Scientist: A valine on a loop of our target sits against both the framework and the binding loops of a nanobody. The target is a PilZ domain-containing protein from Candidatus Fermentithermobacillaceae bacterium.

Its sequence is: MTRNDDTQRRRDYRSSAAYPVWYRDLRSVEQDGEWIRSVSRDLSGGGVCIQMPDAPPVQRKPGDLLEVQVVVPPTPVFAIAEVVRVFQDDSGAWYAGVMFASIDAGDRDRIVSAVLREGVKNR

The starting nanobody is: QVQLAESGGGLVQPGGSLRLSCSASGGDDYIYAMGWYRQAPGKQRELVASITSGRSGRTNYADSVKGRFTISRDNVEKRVYLEMNNLKPEDTAVYYCNAKTLRGEYWGQGTQVTVSS

Predicted structure:
Amino acid sequence: MTRNDDTQRRRDYRSSAAYPVWYRDLRSVEQDGEWIRSVSRDLSGGGVCIQMPDAPPVQRKPGDLLEVQVVVPPTPVFAIAEVVRVFQDDSGAWYAGVMFASIDAGDRDRIVSAVLREGVKNR
Amino acid sequence: QVQLAESGGGLVQPGGSLRLSCSASGGDDYIYAMGWYRQAPGKQRELVASITSGRSGRTNYADSVKGRFTISRDNVEKRVYLEMNNLKPEDTAVYYCNAKTLRGEYWGQGTQVTVSS
Repeated sequence: MTRNDDTQRRRDYRSSAAYPVWYRDLRSVEQDGEWIRSVSRDLSGGGVCIQMPDAPPVQRKPGDLLEVQVVVPPTPVFAIAEVVRVFQDDSGAWYAGVMFASIDAGDRDRIVSAVLREGVKNR
Repeated sequence: QVQLAESGGGLVQPGGSLRLSCSASGGDDYIYAMGWYRQAPGKQRELVASITSGRSGRTNYADSVKGRFTISRDNVEKRVYLEMNNLKPEDTAVYYCNAKTLRGEYWGQGTQVTVSS
């Protein structure tokens, strides 16, 4: 295992803590849709799994884009995310796992730092 | 910074067809959507068609061009096309390519489309 593998592991570390996440579908260059407020099921530097209260999620499929705001201190992080999968848990709740397709590097670092700090607190 | 180059405009008779092309070059920003706008003299610039960069490639069209125009994308070359069929005099305008990134949007210089008998 190399030091480059350690850097990647930090970016891939996932927190199961619920972070506020706002999202909306990105279907056009002109976008006026309402933001949907929800929470993360997991969050990492590479992506977020979002609970989706606006069923039915059949309108969303892998390869679709979302605009997302992940609420971490000091201000929300804005990103363009691509849907990787849409799934339902045992309770019937719907989720989308999304990867960040575009995110400012400093904002990604803020997410990674927040997630790692939460992991330390839980140990 | 992203630079956009349009081509394919020209003069065509009503009922004719044209294909516009736009290529994006420069910059490292992820382009999450590309589209075509048009502006006729004395009118506001309006969206004609757009396509998103995700693998699903979601498209959107102005009502006035649905069924006549088709936007498509070449993922390898960062290029979009607008196939315009059954052209009408009211399609006469300067057509502009647009690309959107997190850091802002970029515009081409425009290409003239004139539909006249």

Numbering is sequential along each chain, with no antibody scheme. How do the two meet?

Colleague: Structures and binding effects alike are computed here, not measured. That valine is target V29, touched by binder Y37, L47, S50 and K100. The binder's CDR2 loop runs along target G63 and D64, while CDR1 and CDR3 reach the strands around target I80.

Scientist: What does S56N+K100W do?

Colleague: It scores far below the start. Binder S56 originally hydrogen-bonds to target G63 and D64, and binder K100 lies against target V29. The variant has no reliable pose, so I can't trace the loss to either edit.

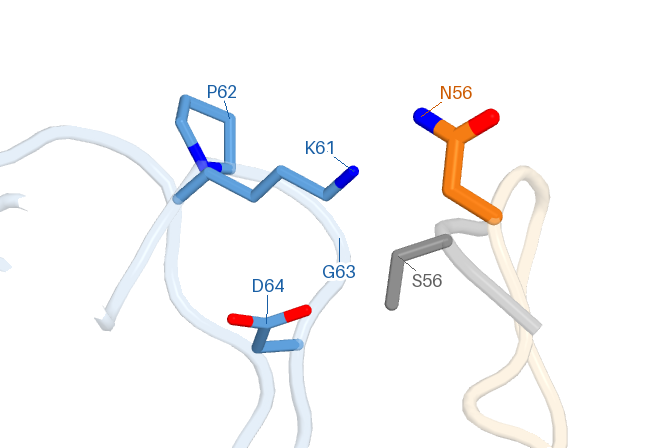
S56N is overlaid on the starting pose near target G63 and D64, with the old side chain gray, the new one orange and target residues blue. Here and below, any dashes link polar atoms that lie close in one sampled model; the discussion ignores those that don't recur across predictions.

Scientist: And Y30E+T52V?

Colleague: Computed binding drops sharply. In the start, binder Y30 rests on target A101 and S102, and binder T52 on target L26 and R27. The edits trade a ring for a charge and remove threonine's hydroxyl, but with no dependable pose, either could be responsible.

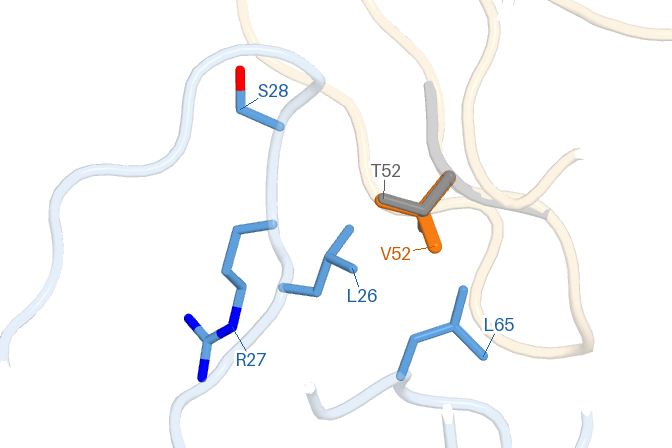
T52V is overlaid on the starting pose beside target L26, R27 and S28.

Scientist: What about T52G alone?

Colleague: That is expected to reduce affinity greatly, and again the binder's placement is uncertain. Glycine leaves no side chain against target L26 and R27 and makes the backbone more flexible. I infer that threonine helps seat CDR2 on this loop.

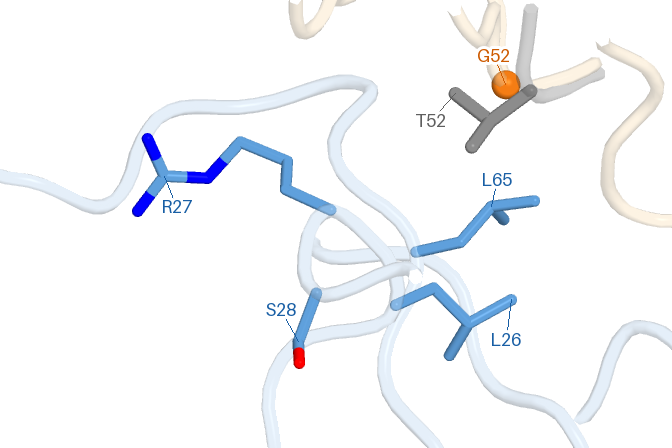
T52G is shown beside target L26, R27 and S28.

Scientist: How does S50N+R55P fare?

Colleague: It scores well below the start, with no trustworthy pose. Binder S50 normally touches target V29, while binder R55 pairs its backbone with target G63 and forms a salt bridge with target E82. Proline lacks both the charge and a backbone NH, which could be costly, though S50N may contribute too.

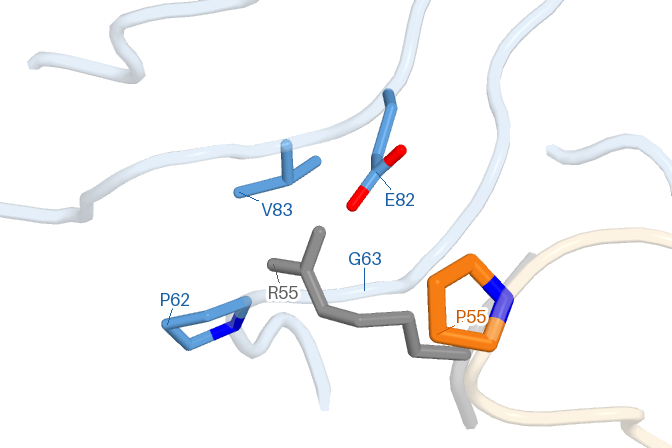
R55P is shown near target G63 and E82.

Scientist: Over in CDR3, what does L102F do?

Colleague: Computed binding goes down. The binder's leucine touches target F78, I80, S102 and I103, whereas phenylalanine keeps only F78. Contacts shift elsewhere too, with binder S50 leaving target V29. The larger ring seems to fit this particular arrangement less well.

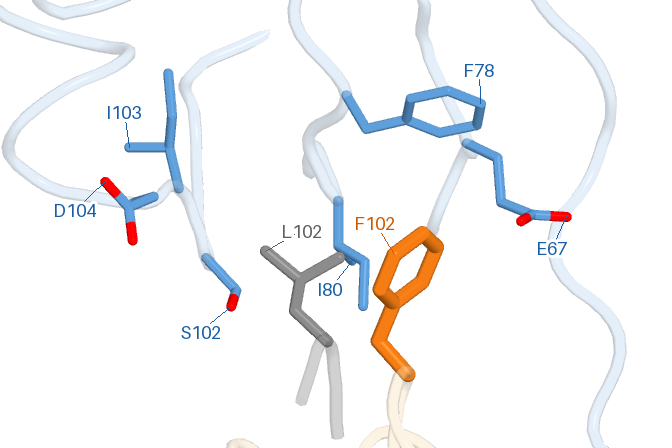
L102F is shown among target F78, I80, S102 and I103.

Scientist: What happens with Y32W+S56N?

Colleague: It scores above the start and becomes the best design so far. Binder W32 keeps tyrosine's contacts with target L26 and I80 and also reaches V29, plausibly because its larger ring spans more hydrophobic surface. Binder N56 still hydrogen-bonds to target D64, but trades serine's bonds to the G63 backbone for one to P62. Both edits carry forward, their separate effects unresolved.

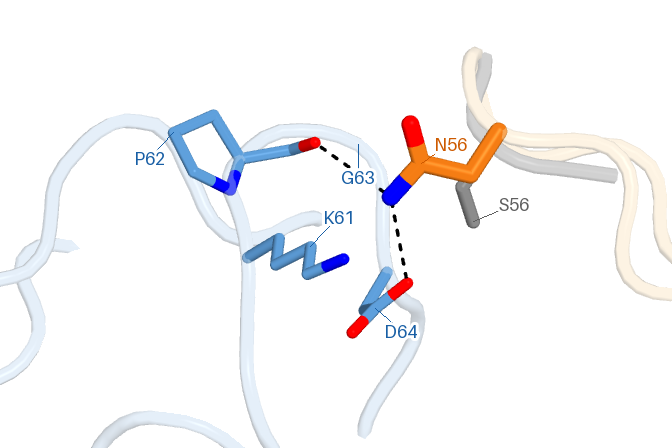
S56N is shown alongside target P62, G63 and D64.

Scientist: Suppose we add Y30F+R103K to that.

Colleague: Computed binding falls steeply, and no convincing pose emerges. Before the edits, binder Y30 lies on target I80, A101 and S102, and binder R103 forms a salt bridge with target D104. Both swaps look conservative, but losing the hydroxyl or the guanidinium group may matter.

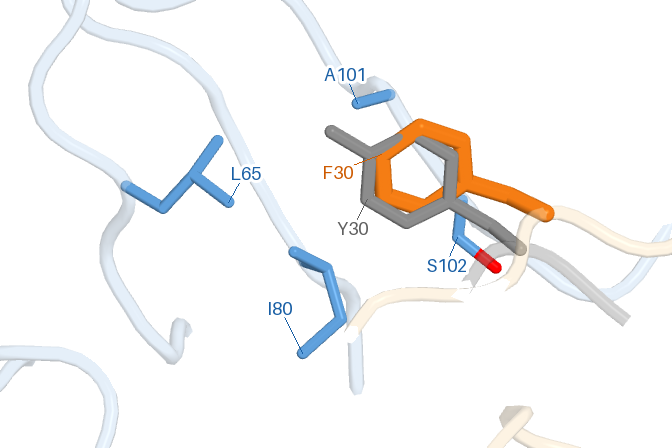
Y30F is shown near target I80, A101 and S102.

Scientist: And S53R+R58K?

Colleague: The pair is expected to reduce affinity. Binder position 53 only grazes target L65 with either side chain. Binder R58 has a salt bridge with target D64 and lies against R27 despite their like charges, and lysine loses both contacts. That suggests positive charge alone is not enough here, though the edits aren't separated.

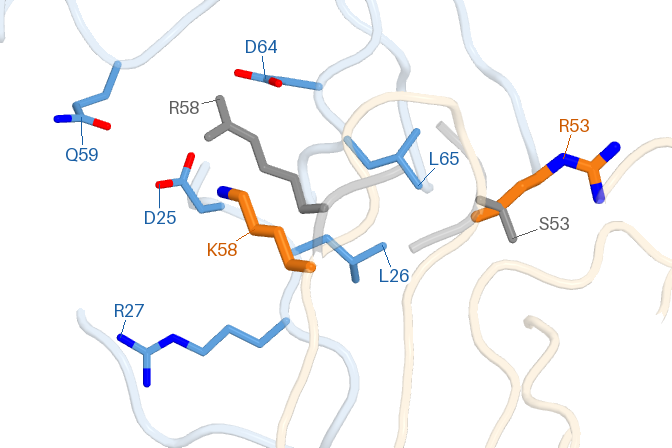
S53R and R58K are shown with target R27, D64 and L65.

Scientist: What if we revert one position with N56S?

Colleague: Computed binding goes up, making this the best design so far. Binder S56 gives up asparagine's bond to target P62, regains the backbone pairing with G63, and hydrogen-bonds to both the backbone and side chain of D64. Its short hydroxyl side chain seems to suit this close approach. The design now differs from the start only by Y32W, so that edit is favorable by itself.

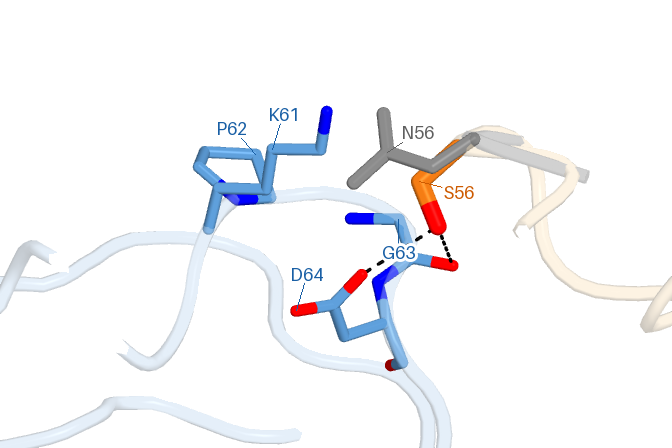
N56S is shown alongside target P62, G63 and D64.

Scientist: How does A33I+K100R compare?

Colleague: It scores far below the best design so far. Binder I33 presses on target V29, which alanine only brushes, and binder R100 keeps lysine's contact with that valine while adding a hydrogen bond to its backbone. However, binder W32 and S50 lose touch with it. Crowding may be the reason, with the new contacts displacing useful ones.

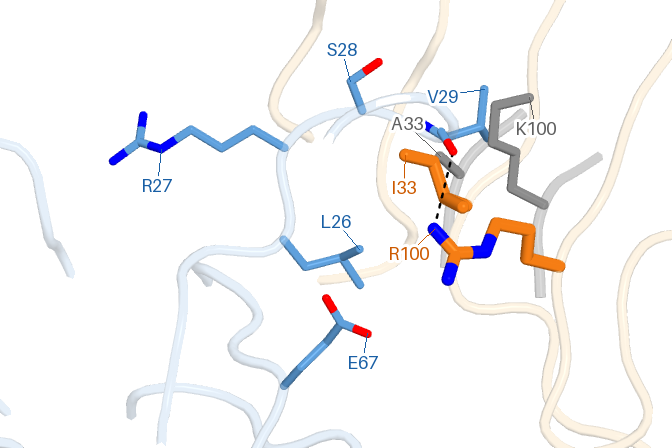
A33I and K100R are shown around target V29.

Scientist: What about N98M+T101I?

Colleague: This is expected to enhance affinity, and both edits stay in what is now the best design so far. Binder N98 makes no lasting target contact, but methionine reaches V29, and a flexible, nonpolar chain plausibly suits that valine. Binder Y37 also gains a hydrogen bond to target E30. Binder position 101 has no persistent contact before or after, so its share is unknown.

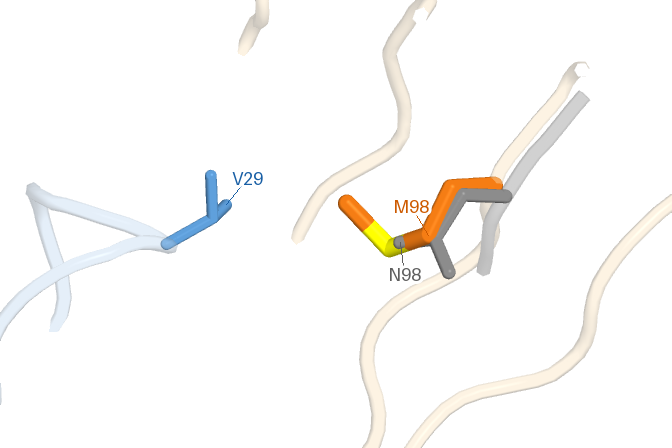
N98M is shown next to target V29.

Scientist: From there, what does W32M+R58Y do?

Colleague: Computed binding goes down. Binder W32 covers target L26, R27 and V29, while methionine touches L26 and I80. Binder Y58 avoids arginine's like-charge proximity to target R27 and K61 and hydrogen-bonds to K61 and D64, but gives up the D64 salt bridge. Losing either the broad ring or that charge pair could explain the result.

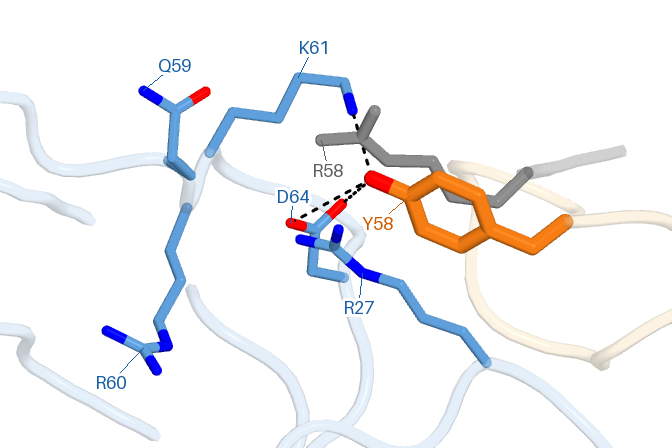
R58Y is shown among target R27, K61 and D64.

Scientist: And Y30V+S56N?

Colleague: That design scores below the best design so far. Binder V30 keeps target I80 and S102 but misses A101, which tyrosine reaches. Binder N56 loses serine's bond to the target D64 backbone and gains one to P62. This agrees with the earlier preference for serine, so I can't assign a cost to valine itself.

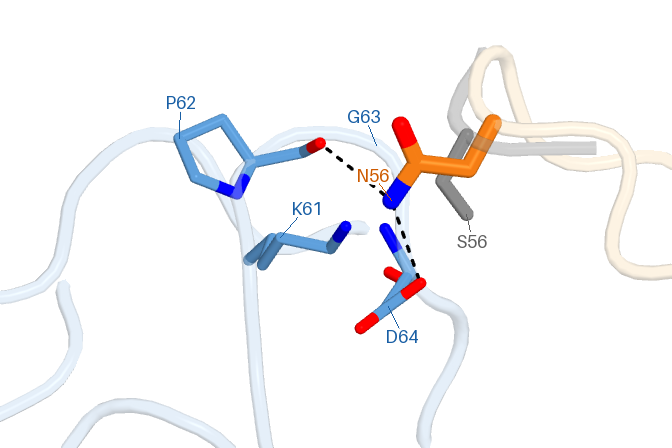
S56N is shown beside target P62, G63 and D64.

Scientist: How about W32Y+S56G?

Colleague: Together they are expected to reduce affinity. Binder Y32 keeps target L26 and hydrogen-bonds to target D32, but loses tryptophan's contacts with R27 and V29. Binder G56 retains only the backbone pairing with target G63, having no hydroxyl to offer D64. Binder Y37 and L47 also leave target E30, suggesting that the fit shifts more widely.

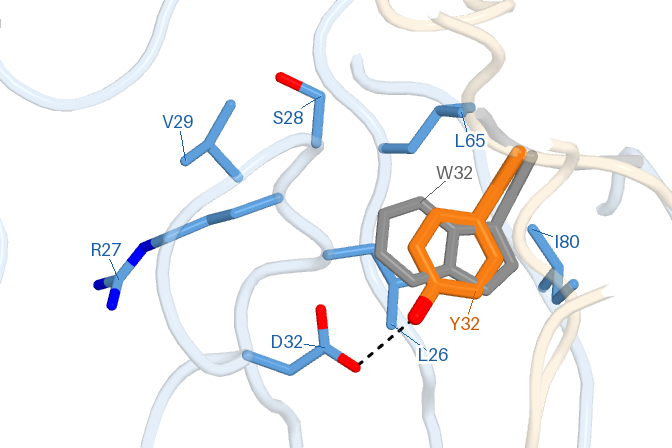
W32Y is shown with target L26, R27, V29 and D32.

Scientist: And with asparagine there, W32Y+S56N?

Colleague: Computed binding again goes down. Binder Y32 touches target L26 and I80, missing R27 and V29. Binder N56 keeps the pairing with target G63 and a bond to D64, but not serine's bond to the D64 backbone. Both edits run against preferences seen earlier.

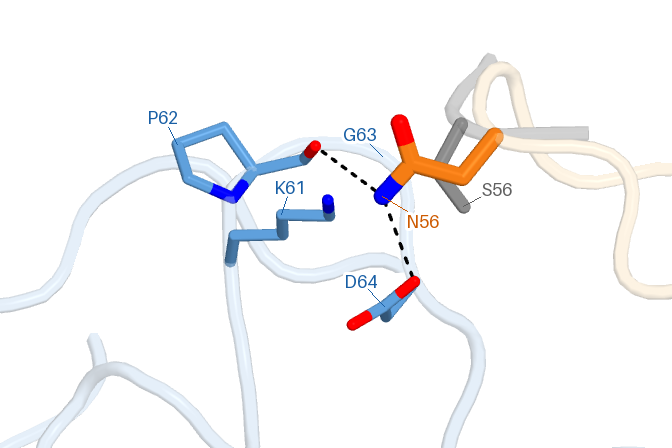
S56N is shown near target K61, P62, G63 and D64.

Scientist: What does L102P do?

Colleague: It scores about level with the best design so far, so leucine stays. Binder L102 now rests on target E67 and I80, and proline keeps just I80. The E67 contact seems to add little in this setting.

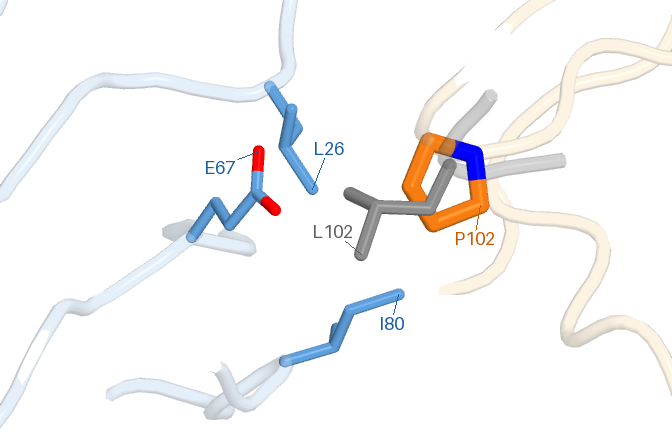
L102P is shown near target E67 and I80.

Scientist: And L102F on this background?

Colleague: Computed binding is essentially unchanged, and the edit isn't kept. Binder F102 holds leucine's contacts with target E67 and I80 and adds F78, while binder K100 leaves target V29. In the starting design the same edit loses I80 and scores lower, so keeping that contact may be what makes it tolerable here.

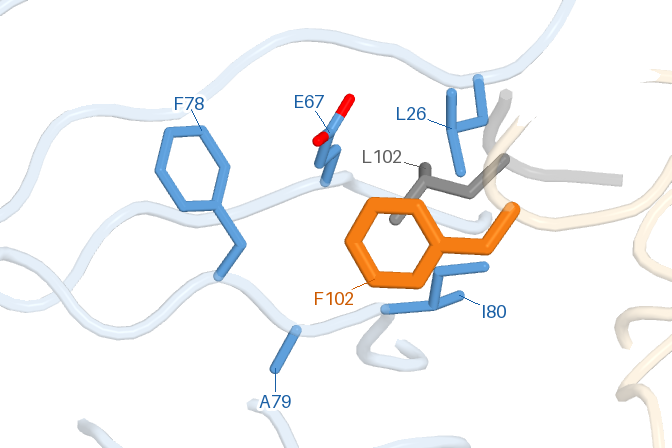
L102F is shown with target E67, F78 and I80.

Scientist: Which design is best overall?

Colleague: The one carrying Y32W+N98M+T101I, which scores far above the start and has a confidently predicted interface.

Its sequence is: QVQLAESGGGLVQPGGSLRLSCSASGGDDYIWAMGWYRQAPGKQRELVASITSGRSGRTNYADSVKGRFTISRDNVEKRVYLEMNNLKPEDTAVYYCMAKILRGEYWGQGTQVTVSS

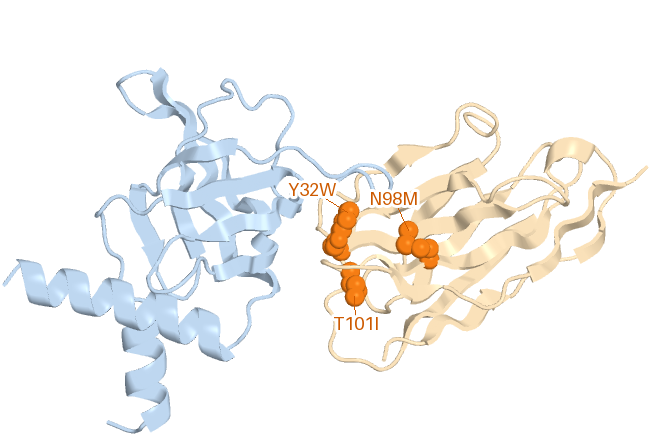
The final complex is shown with the target pale blue, the binder pale orange and the side chains that differ from the start as orange spheres.

Scientist: So what does this target want from a binder?

Colleague: The predictions favor close, uncrowded packing around the target loop from L26 to E30. That means a broad tryptophan at binder position 32 and threonine at 52, with binder Y37, L47, S50 and K100 retained. Methionine at binder position 98 fits against target V29, although its gain comes together with T101I.

Along target G63 and D64, they favor backbone pairing and a small hydroxyl side chain, serine, at binder position 56. The best design also keeps binder R55 and R58 for salt bridges to target E82 and D64. Over target I80 it keeps binder Y30, while binder position 102 accepts leucine, proline or phenylalanine in the final background.

The clearest things to avoid are glycine at binder position 52, asparagine in place of S56 and a return to tyrosine at 32. Paired edits also caution against extra bulk at binder positions 33 and 100, and against replacing binder Y30 or the arginines at 55, 58 and 103, even with similar residues.